Minibinder variants against a bacterial MIP18 family-like domain-containing protein

Target sequence: MREALKEVIDPEIGVNIVDLGLVYRIERTEARIVVTMTMTSPACPMAGVVIDDVQATLGELTSDALPVDVDLVWEPPWAPKMMSEAAREQMGWPIA

Starting binder sequence: PDLRGLSRSEKRAVGKAERRARARRALREYAKNARAVFEAKMRRLERQRDAALRAGRDGAKKLEEVEEWMMFERIKYKRLLRQAAQ

Predicted complex (target, then binder):
Amino acid sequence: MREALKEVIDPEIGVNIVDLGLVYRIERTEARIVVTMTMTSPACPMAGVVIDDVQATLGELTSDALPVDVDLVWEPPWAPKMMSEAAREQMGWPIA
Amino acid sequence: PDLRGLSRSEKRAVGKAERRARARRALREYAKNARAVFEAKMRRLERQRDAALRAGRDGAKKLEEVEEWMMFERIKYKRLLRQAAQ
């Protein structure tokens, strides 16, 4: 499931949400899938589009038609250090 | 768009395209104020940087964090403008 979420792009940044470090947990039960995630800014107007993409992407993975719930959280607050090396490279972050 | 007669995979593709289009429209609207938002964020980060510098050794960890945030905001702003222009 985490690998599949690499198809979901933060439209403000243009990098996938997994490499940005926005996906904190993915939990699957017999009843549902719950994704615990955040955004890089609480003021981002595109969070709803990202949430819709998460739900659609994980819904495509199973024939079970399990509901996919997204729990948008702000703790811990996101910081740039949470980005993977791949995300930093894709953004053009200078190599020290 | 009319989804009648489409396969499951075709319906998924139409839905994905519609979400992408909504994201692009939202991005263009957001980008109209991106410079002002970026400049305000940078002014705040510069104040925090200056305070961390005044704290000397006690501010070193905060300084590193602030400089990382400043780099992120600069790169994000450049990418936002590029994405919105497409």
């Amino acid at each position: 499931m985490r690998e599949a979420l690499k198809e979901v792009i933060d439209p403000e940044i243009g990098v996938n949400i997994v490499d940005l470090g926005l996906v904190y947990r993915i939990e699957r039960t017999e009843a549902r899938i719950v994704v615990t995630m955040t955004m890089t800014s609480p003021a981002c107007p595109m969070a709803g589009v990202v949430i819709d993409d998460v739900q659609a992407t994980l819904g495509e993975l199973t024939s079970d038609a399990l509901p996919v719930d997204v729990d948008l959280v702000w703790e811990p607050p996101w910081a740039p250090k949470m980005m993977s090396e791949a995300a930093r490279e894709q953004m053009g972050w200078p190599i020290a | 768009p009319d989804l009648r007669g489409l396969s499951r995979s075709e319906k998924r593709a139409v839905g994905k395209a519609e979400r992408r289009a909504r994201a692009r429209r939202a991005l263009r609207e957001y980008a109209k104020n991106a410079r002002a938002v970026f400049e305000a964020k940078m002014r705040r980060l510069e104040r925090q940087r200056d305070a961390a510098l005044r704290a000397g050794r006690d501010g070193a960890k905060k300084l590193e964090e602030v400089e990382e945030w400043m780099m992120f905001e600069r790169i994000k702003y450049k990418r936002l403008l590029r994405q919105a222009a497409q």

The binder is an 86-residue minibinder that meets the target with two helices. Helix 1 runs past target E60, D53, D52 and M46 to the loop at target P11 and E12. Helix 2 lies across a largely nonpolar surface that includes target I13, W78, P80, M91 and W93. All structures and changes in binding described here are computed predictions, not experimental observations.

Each round applies one or more swaps to the running best and ranks the variant against it. Target residues are marked as such, and all others belong to the binder.

Round 1. The swap is R79L, in helix 2, where the arginine hydrogen-bonds to the backbone of target I13 and Q90 and rests against target M91. The variant is predicted to bind better and becomes the running best. L79 sits against target I13 and M91, and L27 and L80 gain contact with target E12, while Y30 and K76 lose their polar bonds to it. A leucine between two nonpolar side chains may be enough to outweigh the lost bonds.

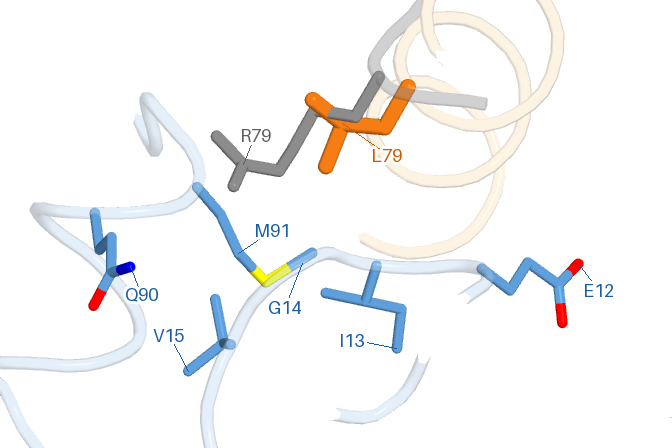
R79L near target I13, Q90 and M91, with the old side chain in gray, the new one in orange and target residues in blue. Only one of the repeated predictions is pictured each time, with dashes for its possible hydrogen bonds; the text counts only contacts that most of the models share.

Round 2. K16H in helix 1 is paired with L79H. K16 only grazes target E7, while L79 lies against target I13 and M91. This pair is predicted to bind worse and is dropped. H16 makes no lasting contact. H79 keeps target I13 and hydrogen-bonds to the backbone of target P11, but leaves target M91. The more polar ring probably suits this spot less well, though the two swaps are not separated.

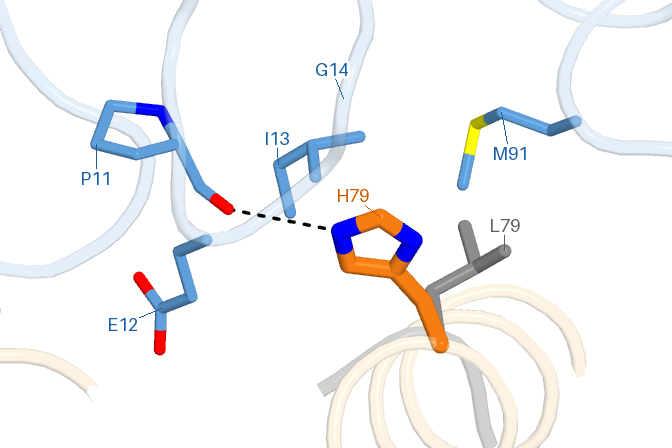
L79H beside target P11, I13 and M91.

Round 3. L27S changes a helix 1 leucine that touches target E12 and M46. The serine variant is predicted to bind far worse, so the leucine stays. S27 still reaches target M46 but not target E12, and in helix 2, E68 loses target W93 and L79 loses target M91. Leucine's nonpolar bulk likely helps seat both helices in a way that a small polar side chain cannot.

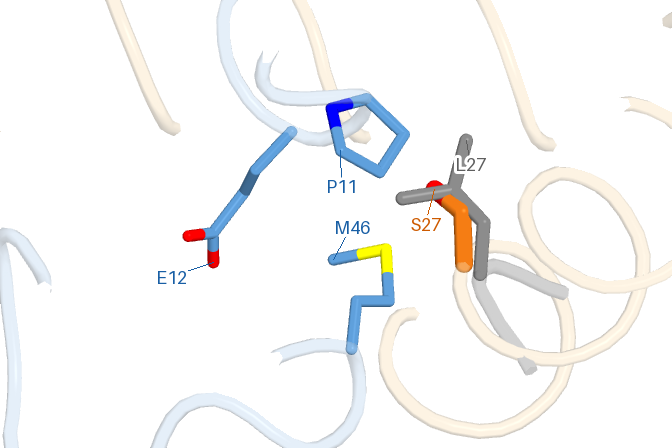
L27S with target P11, E12 and M46.

Round 4. Two helix 1 swaps come together, R12H and Y30M. R12 forms a salt bridge with target E60, and Y30 lies against target E12, P45 and M46. Predicted binding is about the same, and the running best stands. H12 touches target E60 without the salt bridge, and M30 keeps the tyrosine's partners, although some packing is lost elsewhere. Neither that salt bridge nor the aromatic ring seems essential.

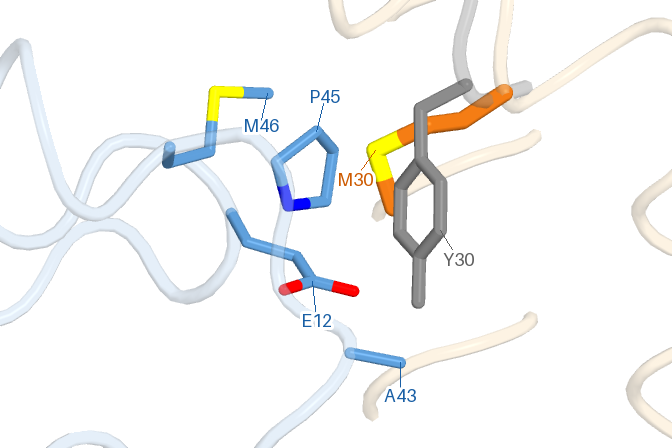
Y30M next to target E12, P45 and M46.

Round 5. R22W and A26V fall a turn apart on helix 1. R22 touches target V49 and pairs with the charge of target D52, while A26 just brushes target P45 and M46. The result is predicted to bind worse, and neither swap is kept. W22 retains target V49 but has no salt bridge, and V26 meets target M46 as Y30 loses it. R19 also stops packing against target D53. The lost charge pair may be responsible, or the added bulk may disturb neighbouring residues.

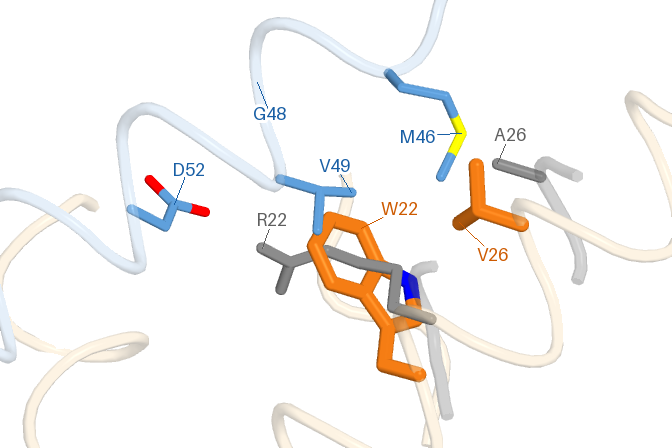
R22W and A26V facing target M46, V49 and D52.

Round 6. R12I is combined with Q83N, near the end of helix 2. R12 has its salt bridge to target E60, and Q83 only skims target P11, E12 and G14. Together they give a design that is predicted to bind better, and both are carried forward. I12 stays against target E60, whose backbone now hydrogen-bonds with R8, and L27 gains target P11. N83 hydrogen-bonds to the backbone of target E12. The shorter amide may be better placed for this loop, but either swap could supply the gain.

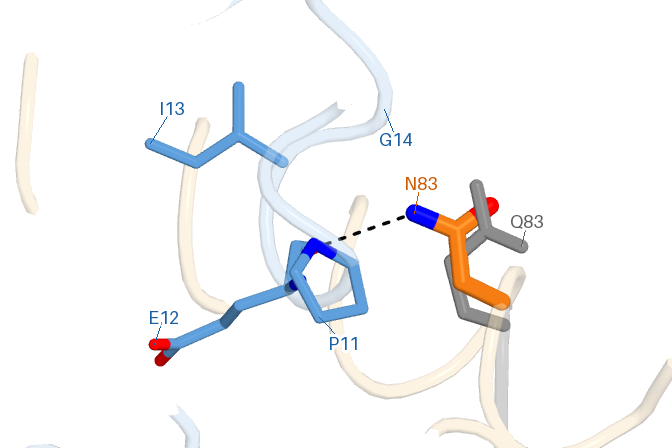
Q83N at the target loop from P11 to G14.

Round 7. The swaps are Y30A in helix 1 and L80T in helix 2. Both old residues touch target E12, and Y30 also touches target P45. The variant is predicted to bind better and takes over as the running best. A30 hardly reaches the target, while T80 lies against target E12 and forms a backbone-to-backbone hydrogen bond with it. K76 regains its salt bridge to target E12 and hydrogen-bonds to target T40, and R19 pairs with target E60. Smaller side chains plausibly let the loop settle against helix 2, though their separate shares are unknown.

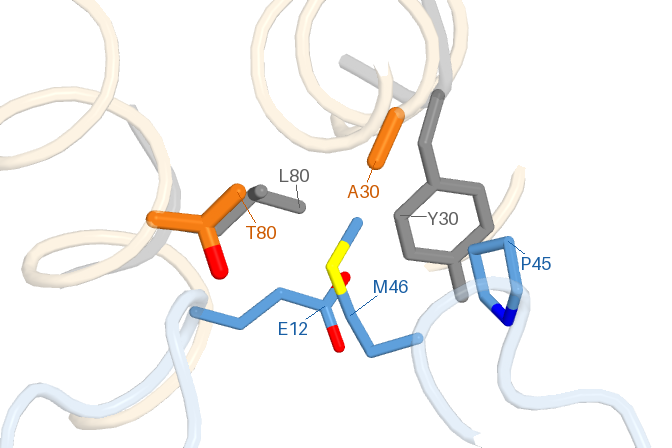
Y30A and L80T around target E12, P45 and M46.

Round 8. E68Q and M71V both lie in helix 2. E68 contacts target P80, K81 and W93 and makes a salt bridge with target R88, while M71 rests on target W93 and P94. The pair is predicted to bind about as well as the running best and is not adopted. Q68 has only glancing contact, and V71 keeps both of the methionine's partners. The salt bridge appears to add little, perhaps because water competes for these charges.

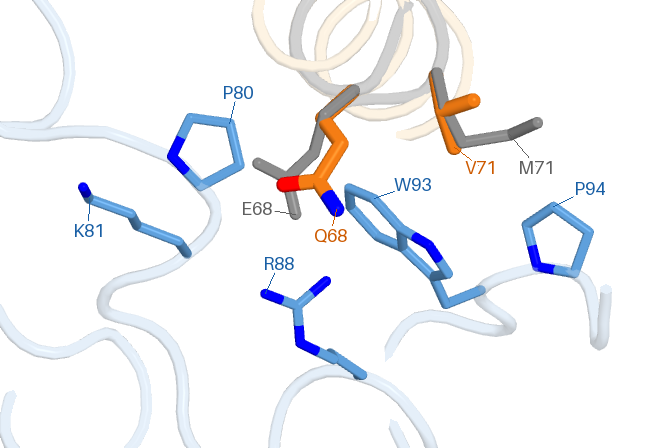
E68Q and M71V with target P80, K81, R88, W93 and P94.

Round 9. A30F is tried with T80H. A30 is barely within reach of the target, whereas T80 has its packing and backbone hydrogen bond with target E12. This combination is predicted to bind far worse and is set aside. F30 contacts target E12, P45 and M46, but H80 has no stable partner, and K76 loses its bond to target T40. Since earlier running bests carry a ring at position 30, the histidine is the likelier cause, although the phenylalanine may contribute.

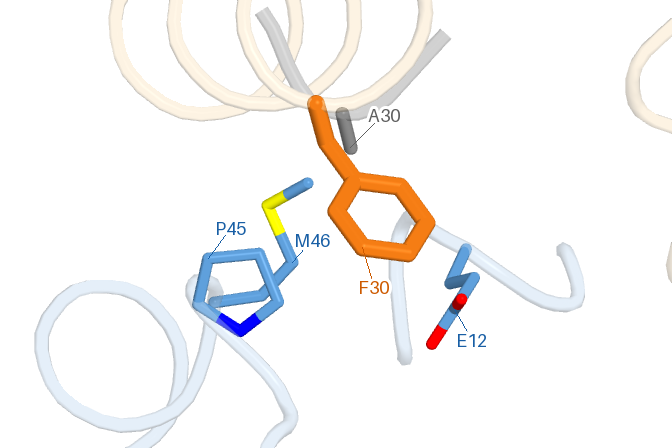
A30F beside target E12, P45 and M46.

Round 10. L79Y and T80Y change adjacent helix 2 residues, the leucine against target I13 and M91 and the threonine against target E12. The double tyrosine is predicted to bind far worse, leaving the running best in place. Y79 lies along target E12, I13 and G14, away from target M91. Y80 touches and hydrogen-bonds to target E12, but the backbone-to-backbone bond is gone. L27 shifts from target P11 and E12 to target M46, which suggests that the large rings displace the loop.

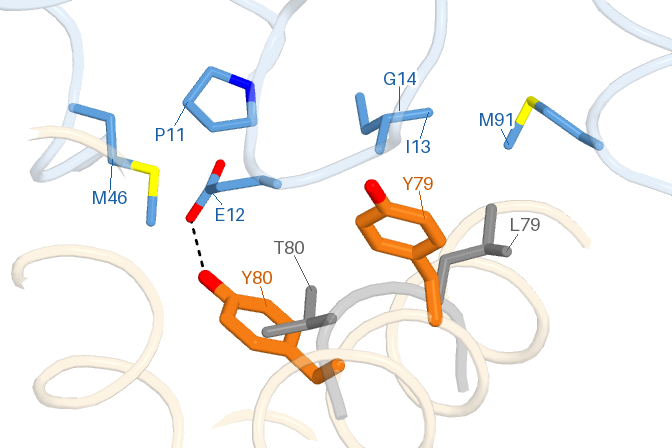
L79Y and T80Y among target E12, I13, G14 and M91.

Round 11. Here E68L accompanies T80Y. E68 touches target P80, K81 and W93 and pairs with target R88, and T80 holds the backbone of target E12. The design is predicted to bind far worse, and both swaps are discarded. L68 keeps target P80 and W93. Y80 again hydrogen-bonds to target E12 without the backbone pairing, while K76 and N83 lose their hydrogen bonds. Given the tolerance of position 68 in round 8, bulk at position 80 is the more probable cause.

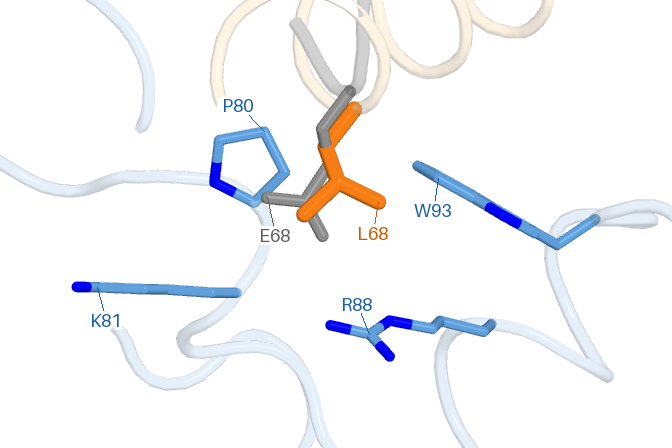
E68L near target P80, K81, R88 and W93.

Round 12. The swaps are F72M and L79H. In helix 2, F72 is surrounded by target I13, T40, W78, P80, M83, M91 and W93, and L79 shares target I13 and M91 with it. With both changed, the binder is predicted to bind far worse, so neither is kept. M72 misses target T40 and M83, H79 only brushes the loop, and T80 loses its backbone bond. The drop exceeds that of round 2, which also has L79H, hinting that methionine underfills this pocket, though the backgrounds differ.

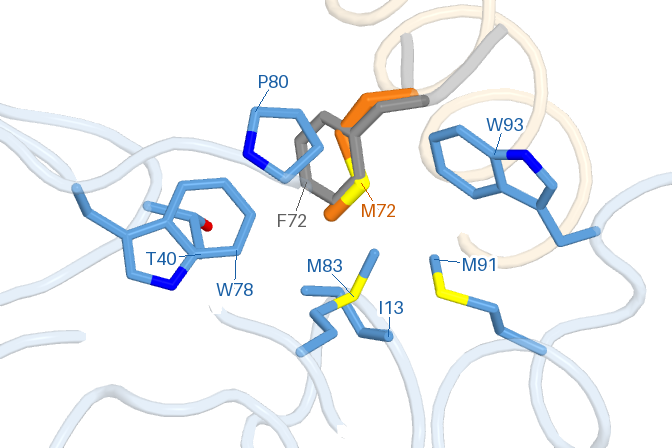
F72M among target I13, T40, W78, P80, M83, M91 and W93.

Round 13. E68N comes with L79R, which restores the starting residue. E68 has its salt bridge to target R88 and its nearby packing, and L79 touches target I13 and M91. Predicted binding is essentially unchanged, as is the running best. N68 keeps only target W93, while R79 again reaches target M91 and the backbone of target I13 and Q90. Those bonds may make up for leucine's packing here, so the advantage seen in round 1 seems to depend on the surrounding sequence.

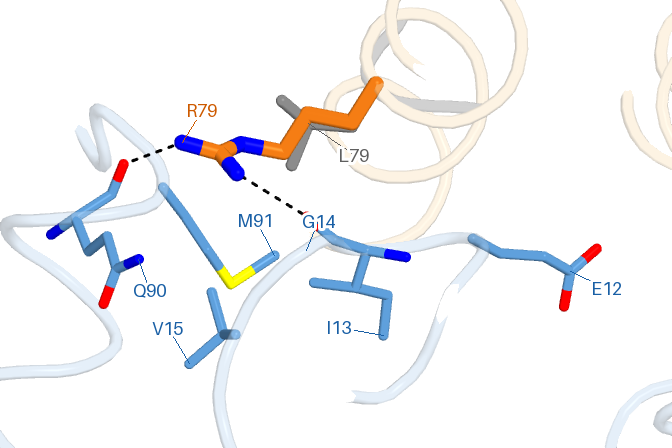
L79R with target I13, Q90 and M91.

Round 14. K62A and E68D are both in helix 2. K62 has no lasting contact with the target, and E68 reaches target P80, K81, R88 and W93. The variant is predicted to bind about equally well and is not carried forward. A62 also stays clear of the target, and the shorter D68 touches only target W93. Once more, the salt bridge to target R88 looks dispensable.

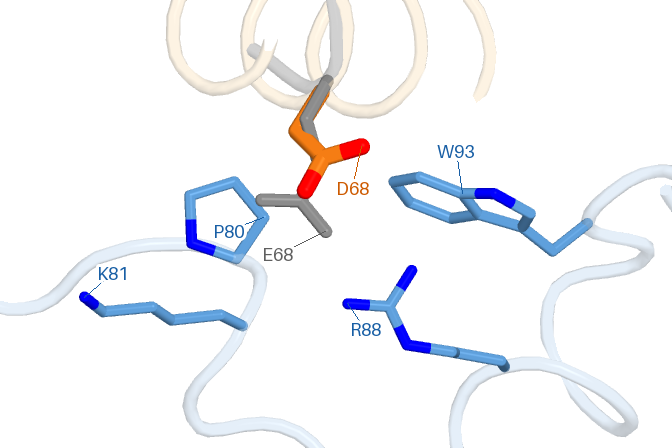
E68D beside target P80, K81, R88 and W93.

Round 15. I12V is paired with L79D. I12 rests on target E60, and L79 on target I13 and M91. This version is predicted to bind worse and is dropped. V12 preserves its contact, but D79 only grazes target E12 and I13. The aspartate is the likelier cause, being too short to reach target M91 and bringing a negative charge near target E12.

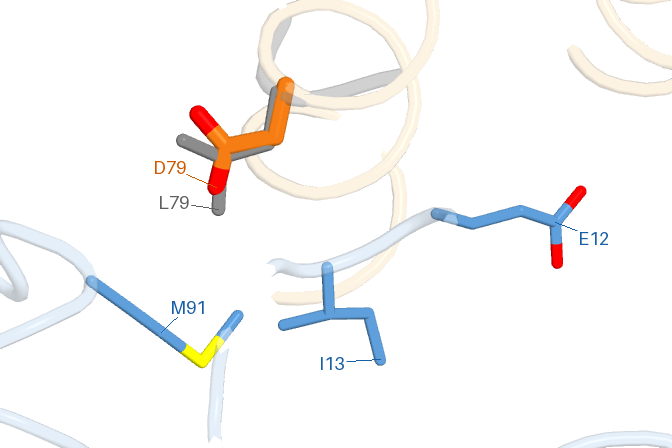
L79D next to target E12, I13 and M91.

Round 16. M71L and N83E alter helix 2, where M71 lies on target W93 and P94 and N83 hydrogen-bonds to the backbone of target E12. The pair is predicted to bind worse, so the running best holds. L71 keeps the same partners, while E83 loses the hydrogen bond and scarcely meets the loop. That loss, along with possible repulsion from target E12, points to position 83.

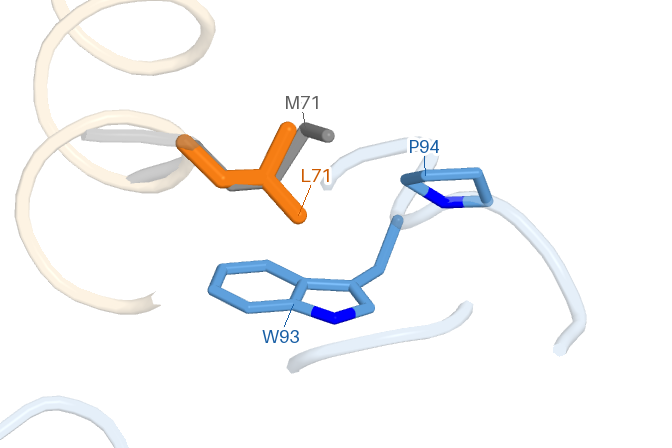
M71L against target W93 and P94.

Round 17. N33T in helix 1 is combined with M71R. N33 makes no persistent contact, and M71 touches target W93 and P94. There is no appreciable change in predicted binding, and neither swap is adopted. T33 remains off the interface, and R71 keeps both contacts, presumably using the nonpolar stretch of its side chain as methionine does.

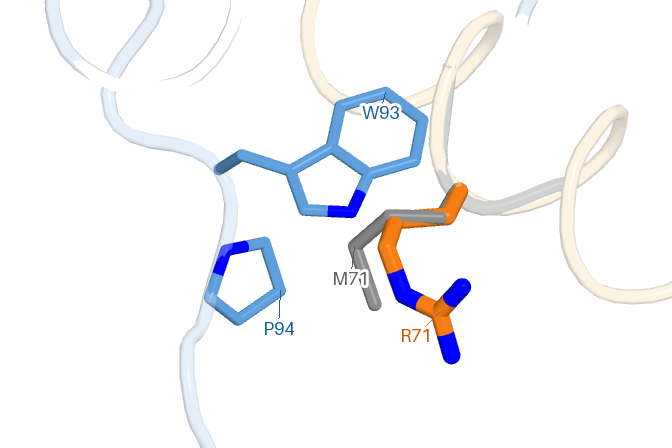
M71R with target W93 and P94.

The best design overall is the one from round 7. It differs from the start by R12I, Y30A, R79L, L80T and Q83N, and is predicted to bind far better than the starting design.

Final sequence: PDLRGLSRSEKIAVGKAERRARARRALREAAKNARAVFEAKMRRLERQRDAALRAGRDGAKKLEEVEEWMMFERIKYKLTLRNAAQ

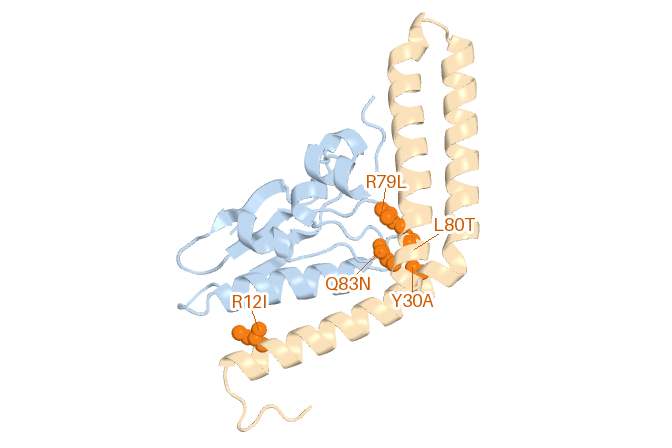
The whole final complex, with the target in pale blue, the binder in pale orange and the side chains that differ from the start as orange spheres.

The predictions favor a binder with a nonpolar core on helix 2. F72 fills the pocket lined by target I13, W78, M83, M91 and W93, flanked by W69 and I75, which are not varied here. Position 79 does best with a side chain able to reach target M91: leucine, or arginine in at least one setting. Variants with histidine, tyrosine or aspartate there all rank lower, each alongside a second swap.

Around target E12, the predictions favor a close fit and hydrogen bonds to the backbone, with a small threonine at 80, asparagine at 83, K76 supplying the opposite charge and leucine at 27. Alanine suffices at 30 when paired with T80. Along helix 1, R19 and R22 complement the acidic target residues D52, D53 and E60, while positions 12, 68 and 71 accept varied side chains. The changes to avoid are serine at 27 and, on the evidence of paired swaps, rings at 80, methionine at 72, glutamate at 83, and tryptophan at 22 together with valine at 26.